# Substitutions in a nanobody designed against a tetratricopeptide repeat protein

The target was a tetratricopeptide repeat protein from Microbulbifer celer, possibly a single domain of it.

Target sequence: IIYGAARRFARCVKKLQLLLETKKNKTGLINQQYYALALAHTNQAEKAIPLAHQLLRDAPSDTYVKYTVAQVYALAKEWGSAIYYSQQLVDQGMSAEWFNLSAFEQLCPHTQTSEKLKDIICD

Starting nanobody, numbered sequentially along the chain: EVQLVESGGGLVQTGGSLRLSCTASGSISSFYYMGWYRQVPGTQYELVAGIYSSGRIYYEDSVKGRFTISRDNAKNTLYLQMNSLKPEDTGMYYCAGYSRSSHTTSWGQGTQVTVSS

The two are predicted to dock like this:
Amino acid sequence: IIYGAARRFARCVKKLQLLLETKKNKTGLINQQYYALALAHTNQAEKAIPLAHQLLRDAPSDTYVKYTVAQVYALAKEWGSAIYYSQQLVDQGMSAEWFNLSAFEQLCPHTQTSEKLKDIICD
Amino acid sequence: EVQLVESGGGLVQTGGSLRLSCTASGSISSFYYMGWYRQVPGTQYELVAGIYSSGRIYYEDSVKGRFTISRDNAKNTLYLQMNSLKPEDTGMYYCAGYSRSSHTTSWGQGTQVTVSS
């Protein structure tokens, strides 16, 4: 279970890195997103969470930043905030394949208050 | 909504000290996390130091040993003691507090710190 999700995480991070490199004007933002995800994946949530809020302040309308923030909170097991940001992403049209990462594996039990989010996350 | 107001910024020579204060309009004990960020205009924000409700503290490597974060819950105030200031510490310093109940971060309007050579 965790093995397959970790592989999808690596591919997602690589795709995000490539996308931001081709735009060039976002290279600092992508490096900080990778750093926040790496911290959260390595049990350093106390550093990852403040960085996630820095990212939101730097780019409040950026869907990929919000997606990074949702992953940070989910990995930190801050379920309320993880659900809050995941719900916003789903309301903005993000589909189930974006939630096929190891970061979201434990989120399904916490979606009980939203059928739309439950359908997306628990699929 | 809790409002945050920073004070204590100013112009100081290299090697000098400043103490920043961040006073809240309500109880800071309601924040899960509070921190200091800095920004040179046109650049991304940089986390400087943070303190969690548990008392755990984080410092960015470039300020560790020179800056001290602290809080006084009775006065609803967060502090940043900045010693051995360097020109690269120049920037607008913001206080921020994260509330689990609202899932949002409150930000102050900032206080300018300028360190001259």

All structures and binding outcomes described here were computed rather than measured.

Variant 1. Tyr32Asn, in the nanobody's CDR1, was disfavored by the calculation. Tyr32 had only grazed target Ile49 and Glu78, yet with asparagine the nanobody could not be placed reliably. Such light contacts did not explain the loss, and the starting design remained the parent sequence.

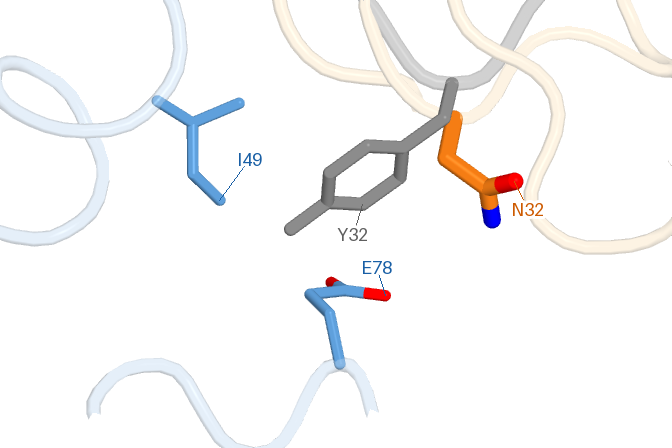
Tyr32Asn beside target Ile49 and Glu78, with the old side chain in gray, the new one in orange and target residues in blue. Here and below, any dashes link polar atoms that lie close in one sampled model; the discussion ignores those that don't recur across predictions.

Variant 2. Tyr33Val, also in CDR1, made the modelled interaction much weaker. The tyrosine had rested against Pro50 in a target helix, whereas the valine variant had no dependable pose. Proline rings pair well with aromatic faces, and a short, branched side chain probably could not cover this one.

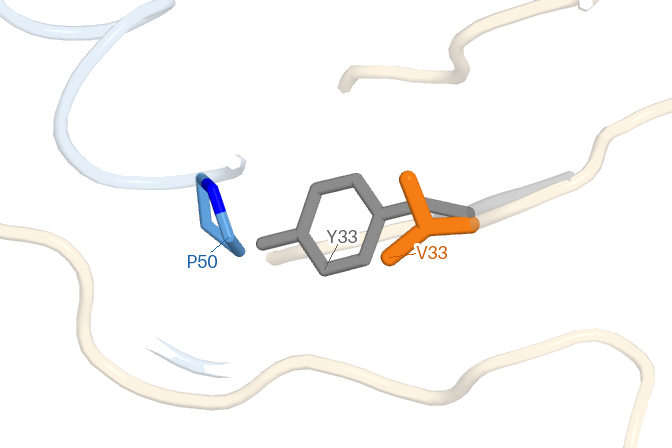
Tyr33Val overlaid on the parent's pose, with target Pro50.

Variant 3. Tyr52Lys, in CDR2, was predicted to destabilize the complex severely. Tyr52 had hydrogen-bonded to the backbone of target Glu46 and leaned on that residue and Pro50. Lysine left the binding mode uncertain, suggesting that a positive charge near the glutamate was no replacement for a rigid ring with a well-placed hydroxyl.

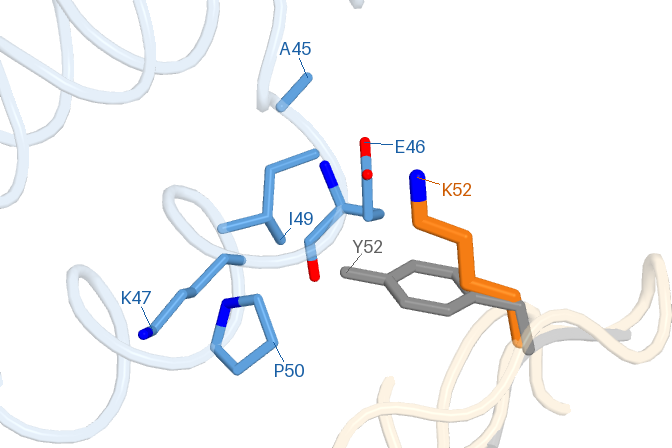
Tyr52Lys overlaid on the parent's pose, with target Glu46, Pro50 and their neighbors.

Variant 4. Tyr32Phe together with Tyr98Lys, in CDR3, was strongly disfavored by the calculation. Tyr98 had lain against target His53 and Tyr73 and hydrogen-bonded to Ser81, while Tyr32 was peripheral. No reliable complex emerged. Losing the ring at 98 seemed the likelier cause, although this pair could not separate the substitutions.

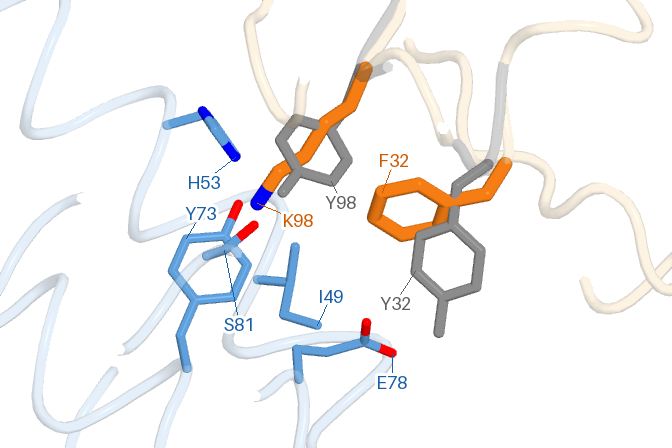
Tyr32Phe and Tyr98Lys overlaid on the parent's pose, with target Ile49, His53, Tyr73, Glu78 and Ser81.

Variant 5. With His103Tyr, in CDR3, the modelled interaction got stronger. Tyrosine gave up histidine's hydrogen bond to target Ser81 but still lay against Gly80, Ser81 and Tyr84, and its backbone still bonded to target Tyr85. Nanobody Tyr52 also gained contact with target Ile49. The larger ring may have better covered the flat patch that a glycine leaves on a helix. This variant became the parent sequence.

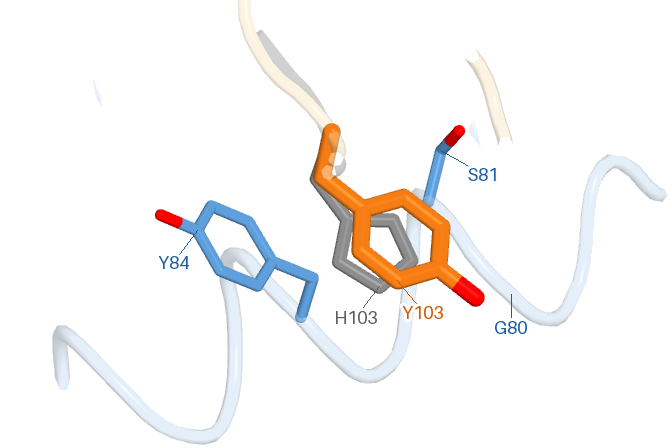
His103Tyr with target Gly80, Ser81 and Tyr84.

Variant 6. Tyr33Leu was predicted to destabilize the complex. In the new parent sequence, Tyr33 touched both Pro50 and His53 of the target. Leucine reached only Pro50, and nanobody Tyr52 lost its contact with target Ile49. As with valine, hydrophobicity alone appeared insufficient where a broad ring could span neighboring helical turns.

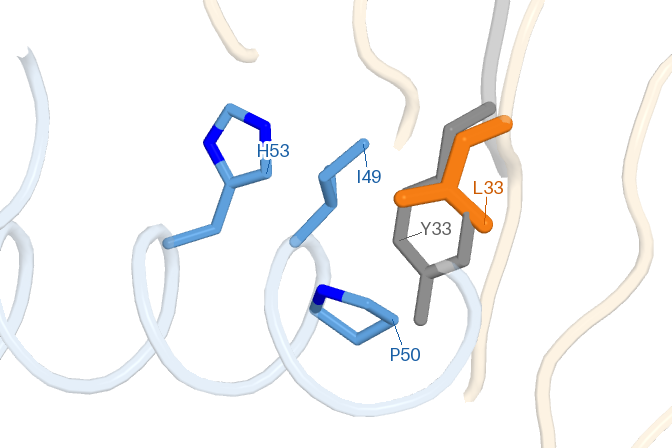
Tyr33Leu with target Ile49, Pro50 and His53.

Variant 7. Combining Tyr33Trp with Tyr98His left the modelled interaction essentially unchanged. Trp33 added contact with target Ile49 and a hydrogen bond to Tyr73. His98 hydrogen-bonded to target Tyr73 and Ser81 but no longer touched His53. Elsewhere, nanobody Tyr52 and Arg56 lost their packing against target Ile49 and Glu46, respectively, and Tyr103 lost its backbone bond to target Tyr85. Gains and losses may have cancelled, and neither substitution was kept.

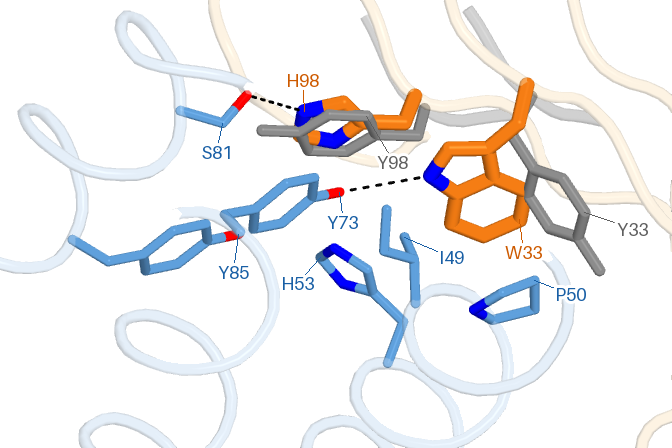
Tyr33Trp and Tyr98His with target Ile49, Pro50, His53, Tyr73, Ser81 and Tyr85.

Variant 8. The calculation heavily disfavored Tyr33Leu paired with Tyr98Asn. The rings that had flanked target His53 were both gone, and the nanobody found no convincing pose. Leu33 alone had cost less, so Asn98 probably added to the damage. An amide can form hydrogen bonds but offers little surface to target His53 and Tyr73.

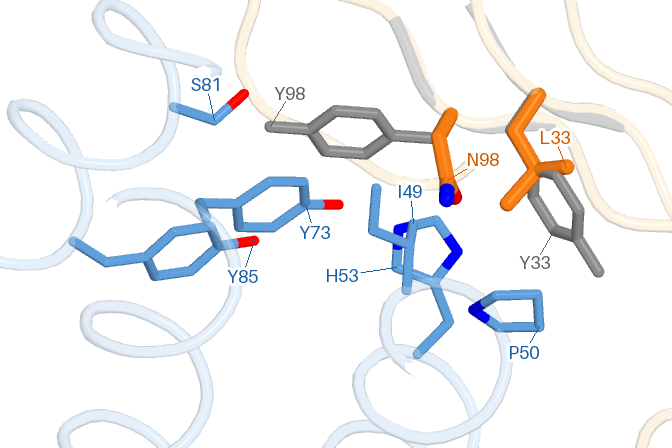
Tyr33Leu and Tyr98Asn overlaid on the parent's pose, with target Pro50, His53, Tyr73, Ser81 and nearby residues.

Variant 9. Tyr58Lys, in CDR2, sharply weakened the modelled interaction. The tyrosine had lain along target Lys47, and its replacement left the pose unresolved. Exchanging a packing surface for a like charge beside that lysine was a plausible cause.

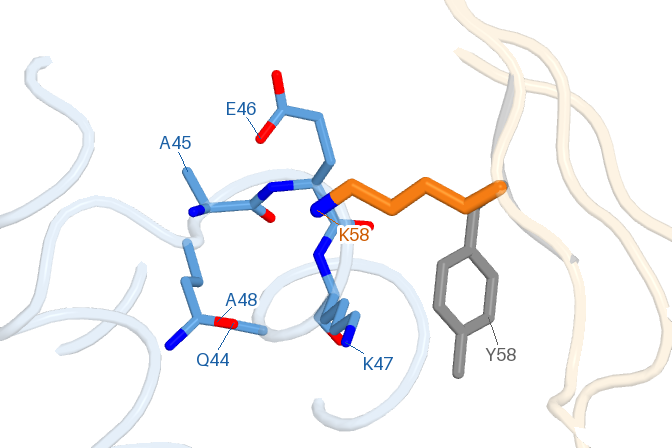
Tyr58Lys overlaid on the parent's pose, with target Glu46, Lys47 and their neighbors.

Variant 10. Arg56Gly, in CDR2, was neither favored nor disfavored by the calculation. Arginine had touched target Glu46 and formed a salt bridge with it. Glycine made no lasting contact, and nanobody Tyr52 slipped off target Ile49. The salt bridge apparently contributed little, as is common when charges are exposed to water. The parent sequence kept Arg56.

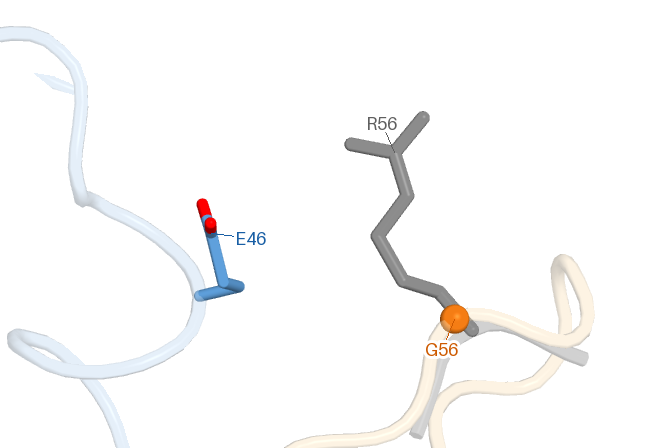
Arg56Gly with target Glu46.

Variant 11. Tyr33Trp on its own was predicted to stabilize the complex. The indole retained tyrosine's contacts with target Pro50 and His53 and extended to Ile49. That wider coverage seemed to outweigh the packing lost between nanobody Tyr52 and target Ile49, and between nanobody Arg56 and target Glu46. The result also implied that His98 had offset the benefit of tryptophan in variant 7. Trp33 joined Tyr103 in the parent sequence.

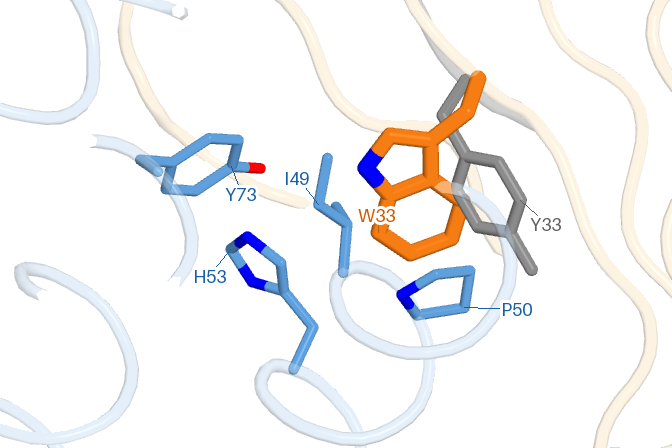
Tyr33Trp with target Ile49, Pro50, His53 and Tyr73.

Variant 12. Tyr58Arg made the modelled interaction weaker. Arginine abandoned tyrosine's contact with target Lys47 for a salt bridge with Glu46. Nanobody Arg56 regained its packing against that glutamate, but Tyr52 lost touch with target Pro50. The new ion pair apparently did not repay the lost nonpolar contact.

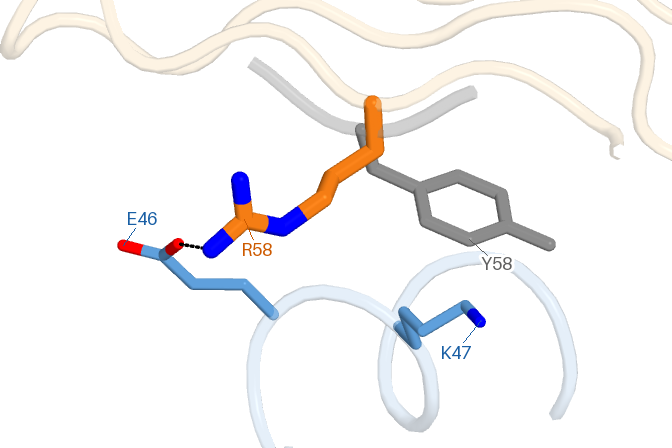
Tyr58Arg with target Glu46 and Lys47.

Variant 13. A large destabilization of the complex was predicted for Tyr103Asp. The ring had covered target Gly80, Ser81 and Tyr84, and without it no trustworthy pose was found. A small carboxylate, costly to strip of water, was probably a poor match for this uncharged patch.

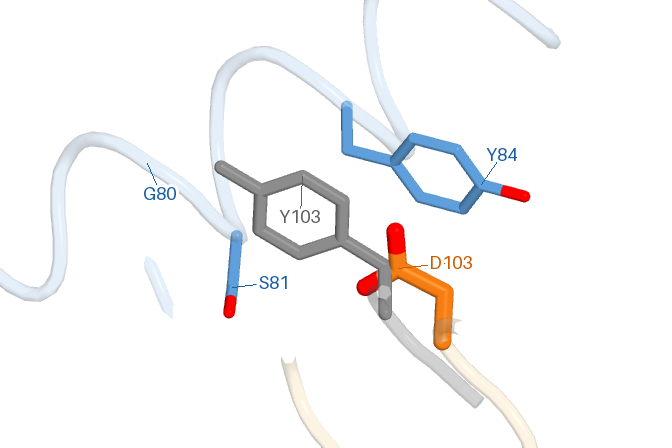
Tyr103Asp with target Gly80, Ser81 and Tyr84.

Variant 14. Tyr58Asp was strongly disfavored by the calculation. Aspartate might have paired with target Lys47, against which the tyrosine had rested, but the nanobody had no well-defined placement. Target Glu46 lay nearby and could have repelled it. With lysine and arginine also disfavored, this position seemed to need nonpolar surface more than a charge of either sign.

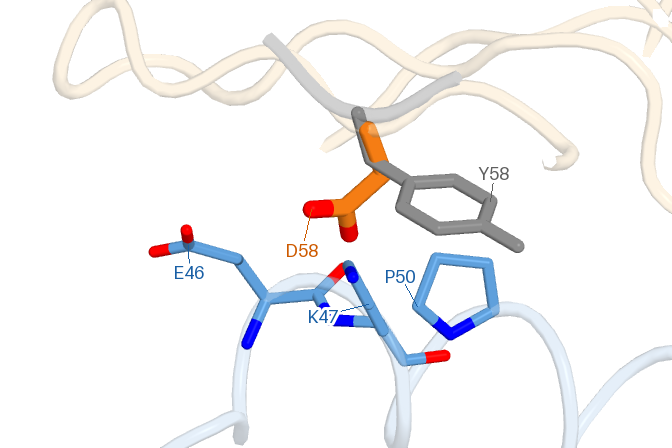
Tyr58Asp overlaid on the parent's pose, with target Glu46, Lys47 and Pro50.

Variant 15. Tyr58Ile together with Arg100Lys, in CDR3, made the modelled interaction stronger. Where tyrosine had touched only target Lys47, isoleucine nestled against Glu46, Lys47 and Pro50. Lys100 preserved arginine's salt bridge with Glu78, in a target loop. Nanobody Arg56 regained packing against target Glu46, while Tyr52 lost contact with Pro50. The broader fit of Ile58 offered a possible explanation, but neither substitution was tested alone. Both entered the parent sequence.

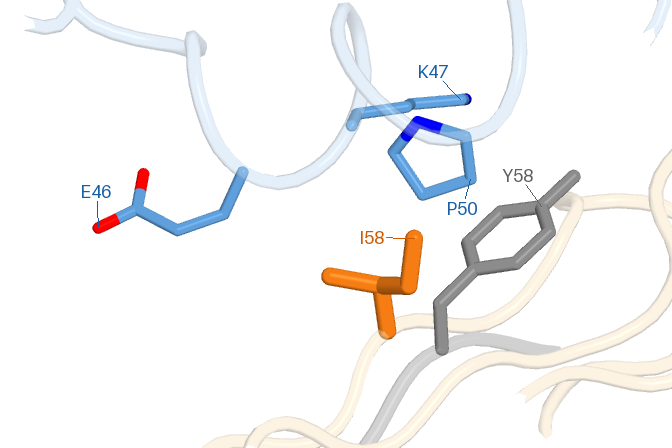
Tyr58Ile with target Glu46, Lys47 and Pro50.

Variant 16. Tyr32Gly was predicted to destabilize the complex greatly. In this parent sequence, Tyr32 lay against target Glu78 and hydrogen-bonded to it, whereas glycine made no persistent contact. The framework loosened too: nanobody Gln44 lost contact with target Asp58, and the backbones of Tyr45 and Leu47 lost bonds to target Asp58 and Gln54, respectively. A more flexible CDR1 may have shifted how the whole nanobody sat.

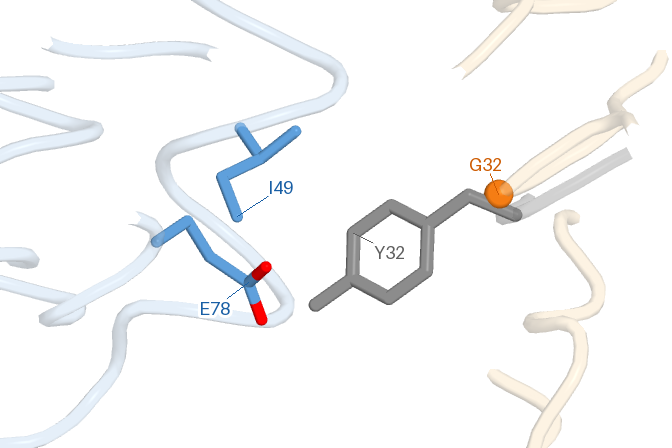
Tyr32Gly with target Ile49 and Glu78.

Variant 17. The calculation disfavored Tyr32His. Histidine kept the hydrogen bond to target Glu78 but lost tyrosine's packing against it. The polar link alone therefore seemed insufficient, with the smaller ring perhaps filling the space less well.

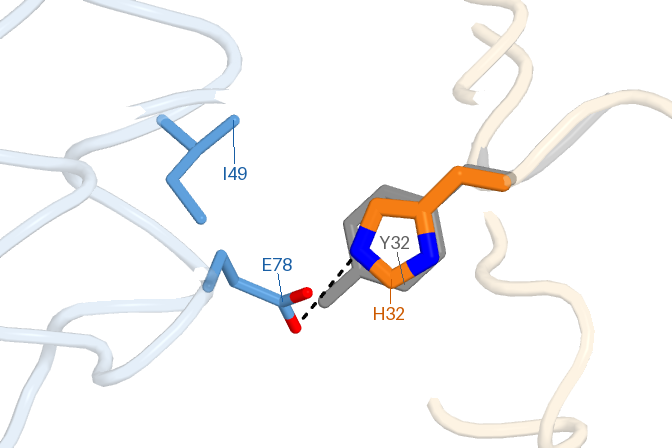
Tyr32His with target Ile49 and Glu78.

Variant 18. Ile58Tyr and Tyr103His, which restored the starting residues at both positions, left the modelled interaction far weaker. Tyr58 touched and hydrogen-bonded to target Lys47 but lacked isoleucine's contacts with Glu46 and Pro50. His103 touched only target Tyr84, losing Gly80, Ser81 and the backbone bond to Tyr85. Nanobody Gln44 and Tyr45 also lost their respective packing and backbone bond with target Asp58. This agreed with variant 5 on position 103, but the share due to position 58 remained unknown.

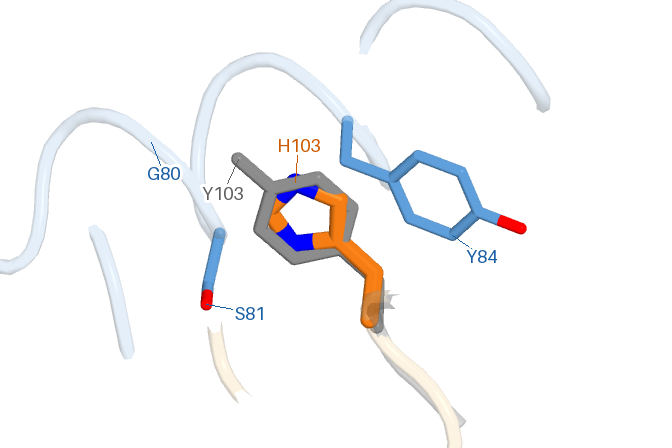
Tyr103His with target Gly80, Ser81 and Tyr84.

Variant 19. Tyr32Phe had no appreciable effect on the predicted stability of the complex. Phenylalanine still lay against target Glu78, without the hydrogen bond. Set beside asparagine, glycine and histidine, this suggested that the six-membered ring mattered more than the hydroxyl. It also pointed to Lys98 as the main liability in variant 4, albeit in a different background. The parent sequence kept Tyr32.

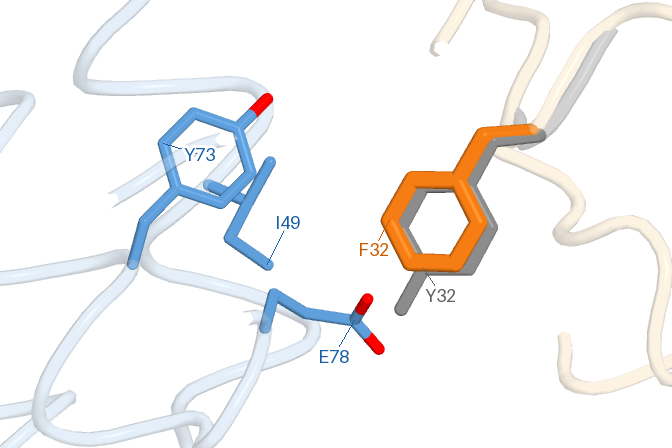
Tyr32Phe with target Ile49, Tyr73 and Glu78.

The best design overall was variant 15, carrying Tyr33Trp, Tyr58Ile, Arg100Lys and His103Tyr. Its interface was modelled with confidence, and the calculation favored it by a wide margin over the starting design.

Final sequence: EVQLVESGGGLVQTGGSLRLSCTASGSISSFYWMGWYRQVPGTQYELVAGIYSSGRIIYEDSVKGRFTISRDNAKNTLYLQMNSLKPEDTGMYYCAGYSKSSYTTSWGQGTQVTVSS

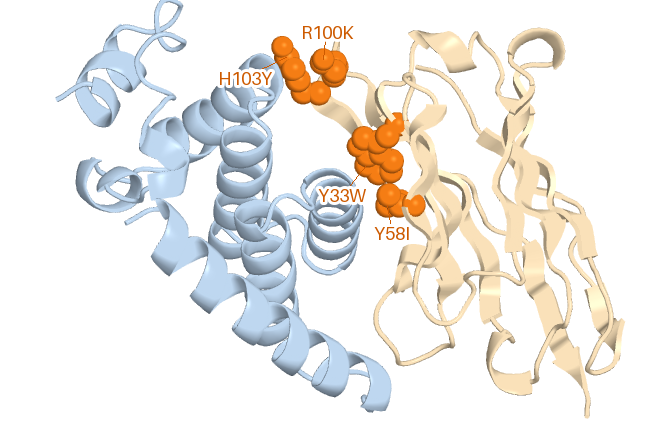
The final complex, with the target in pale blue, the nanobody in pale orange and side chains that differ from the start as orange spheres.

Against this target, the predictions favored broad, mostly aromatic coverage of the helical surface. On the nanobody, that meant tryptophan at 33 over target Ile49, Pro50 and His53, tyrosine at 98 against His53, Tyr73 and Ser81, and tyrosine at 103 across Gly80, Ser81 and Tyr84. They also favored keeping Tyr52 against target Glu46, and tyrosine or phenylalanine at 32 beside Glu78. Position 58 appeared to need an uncharged packing residue, with isoleucine in the best design. Lysine or arginine at 100 could pair with target Glu78, while the salt bridge from nanobody Arg56 looked dispensable.

The framework supplied further modelled contacts, chiefly from nanobody Tyr37, Tyr45, Leu47 and Trp107 along the target helix from Pro50 to Asp58, although these positions were never varied. The substitutions to avoid, according to the predictions, were those that shrank the rings at 32, 33, 98 and 103 or put a charge at 52, 58, 98 or 103, even where a hydrogen bond or salt bridge was on offer in return.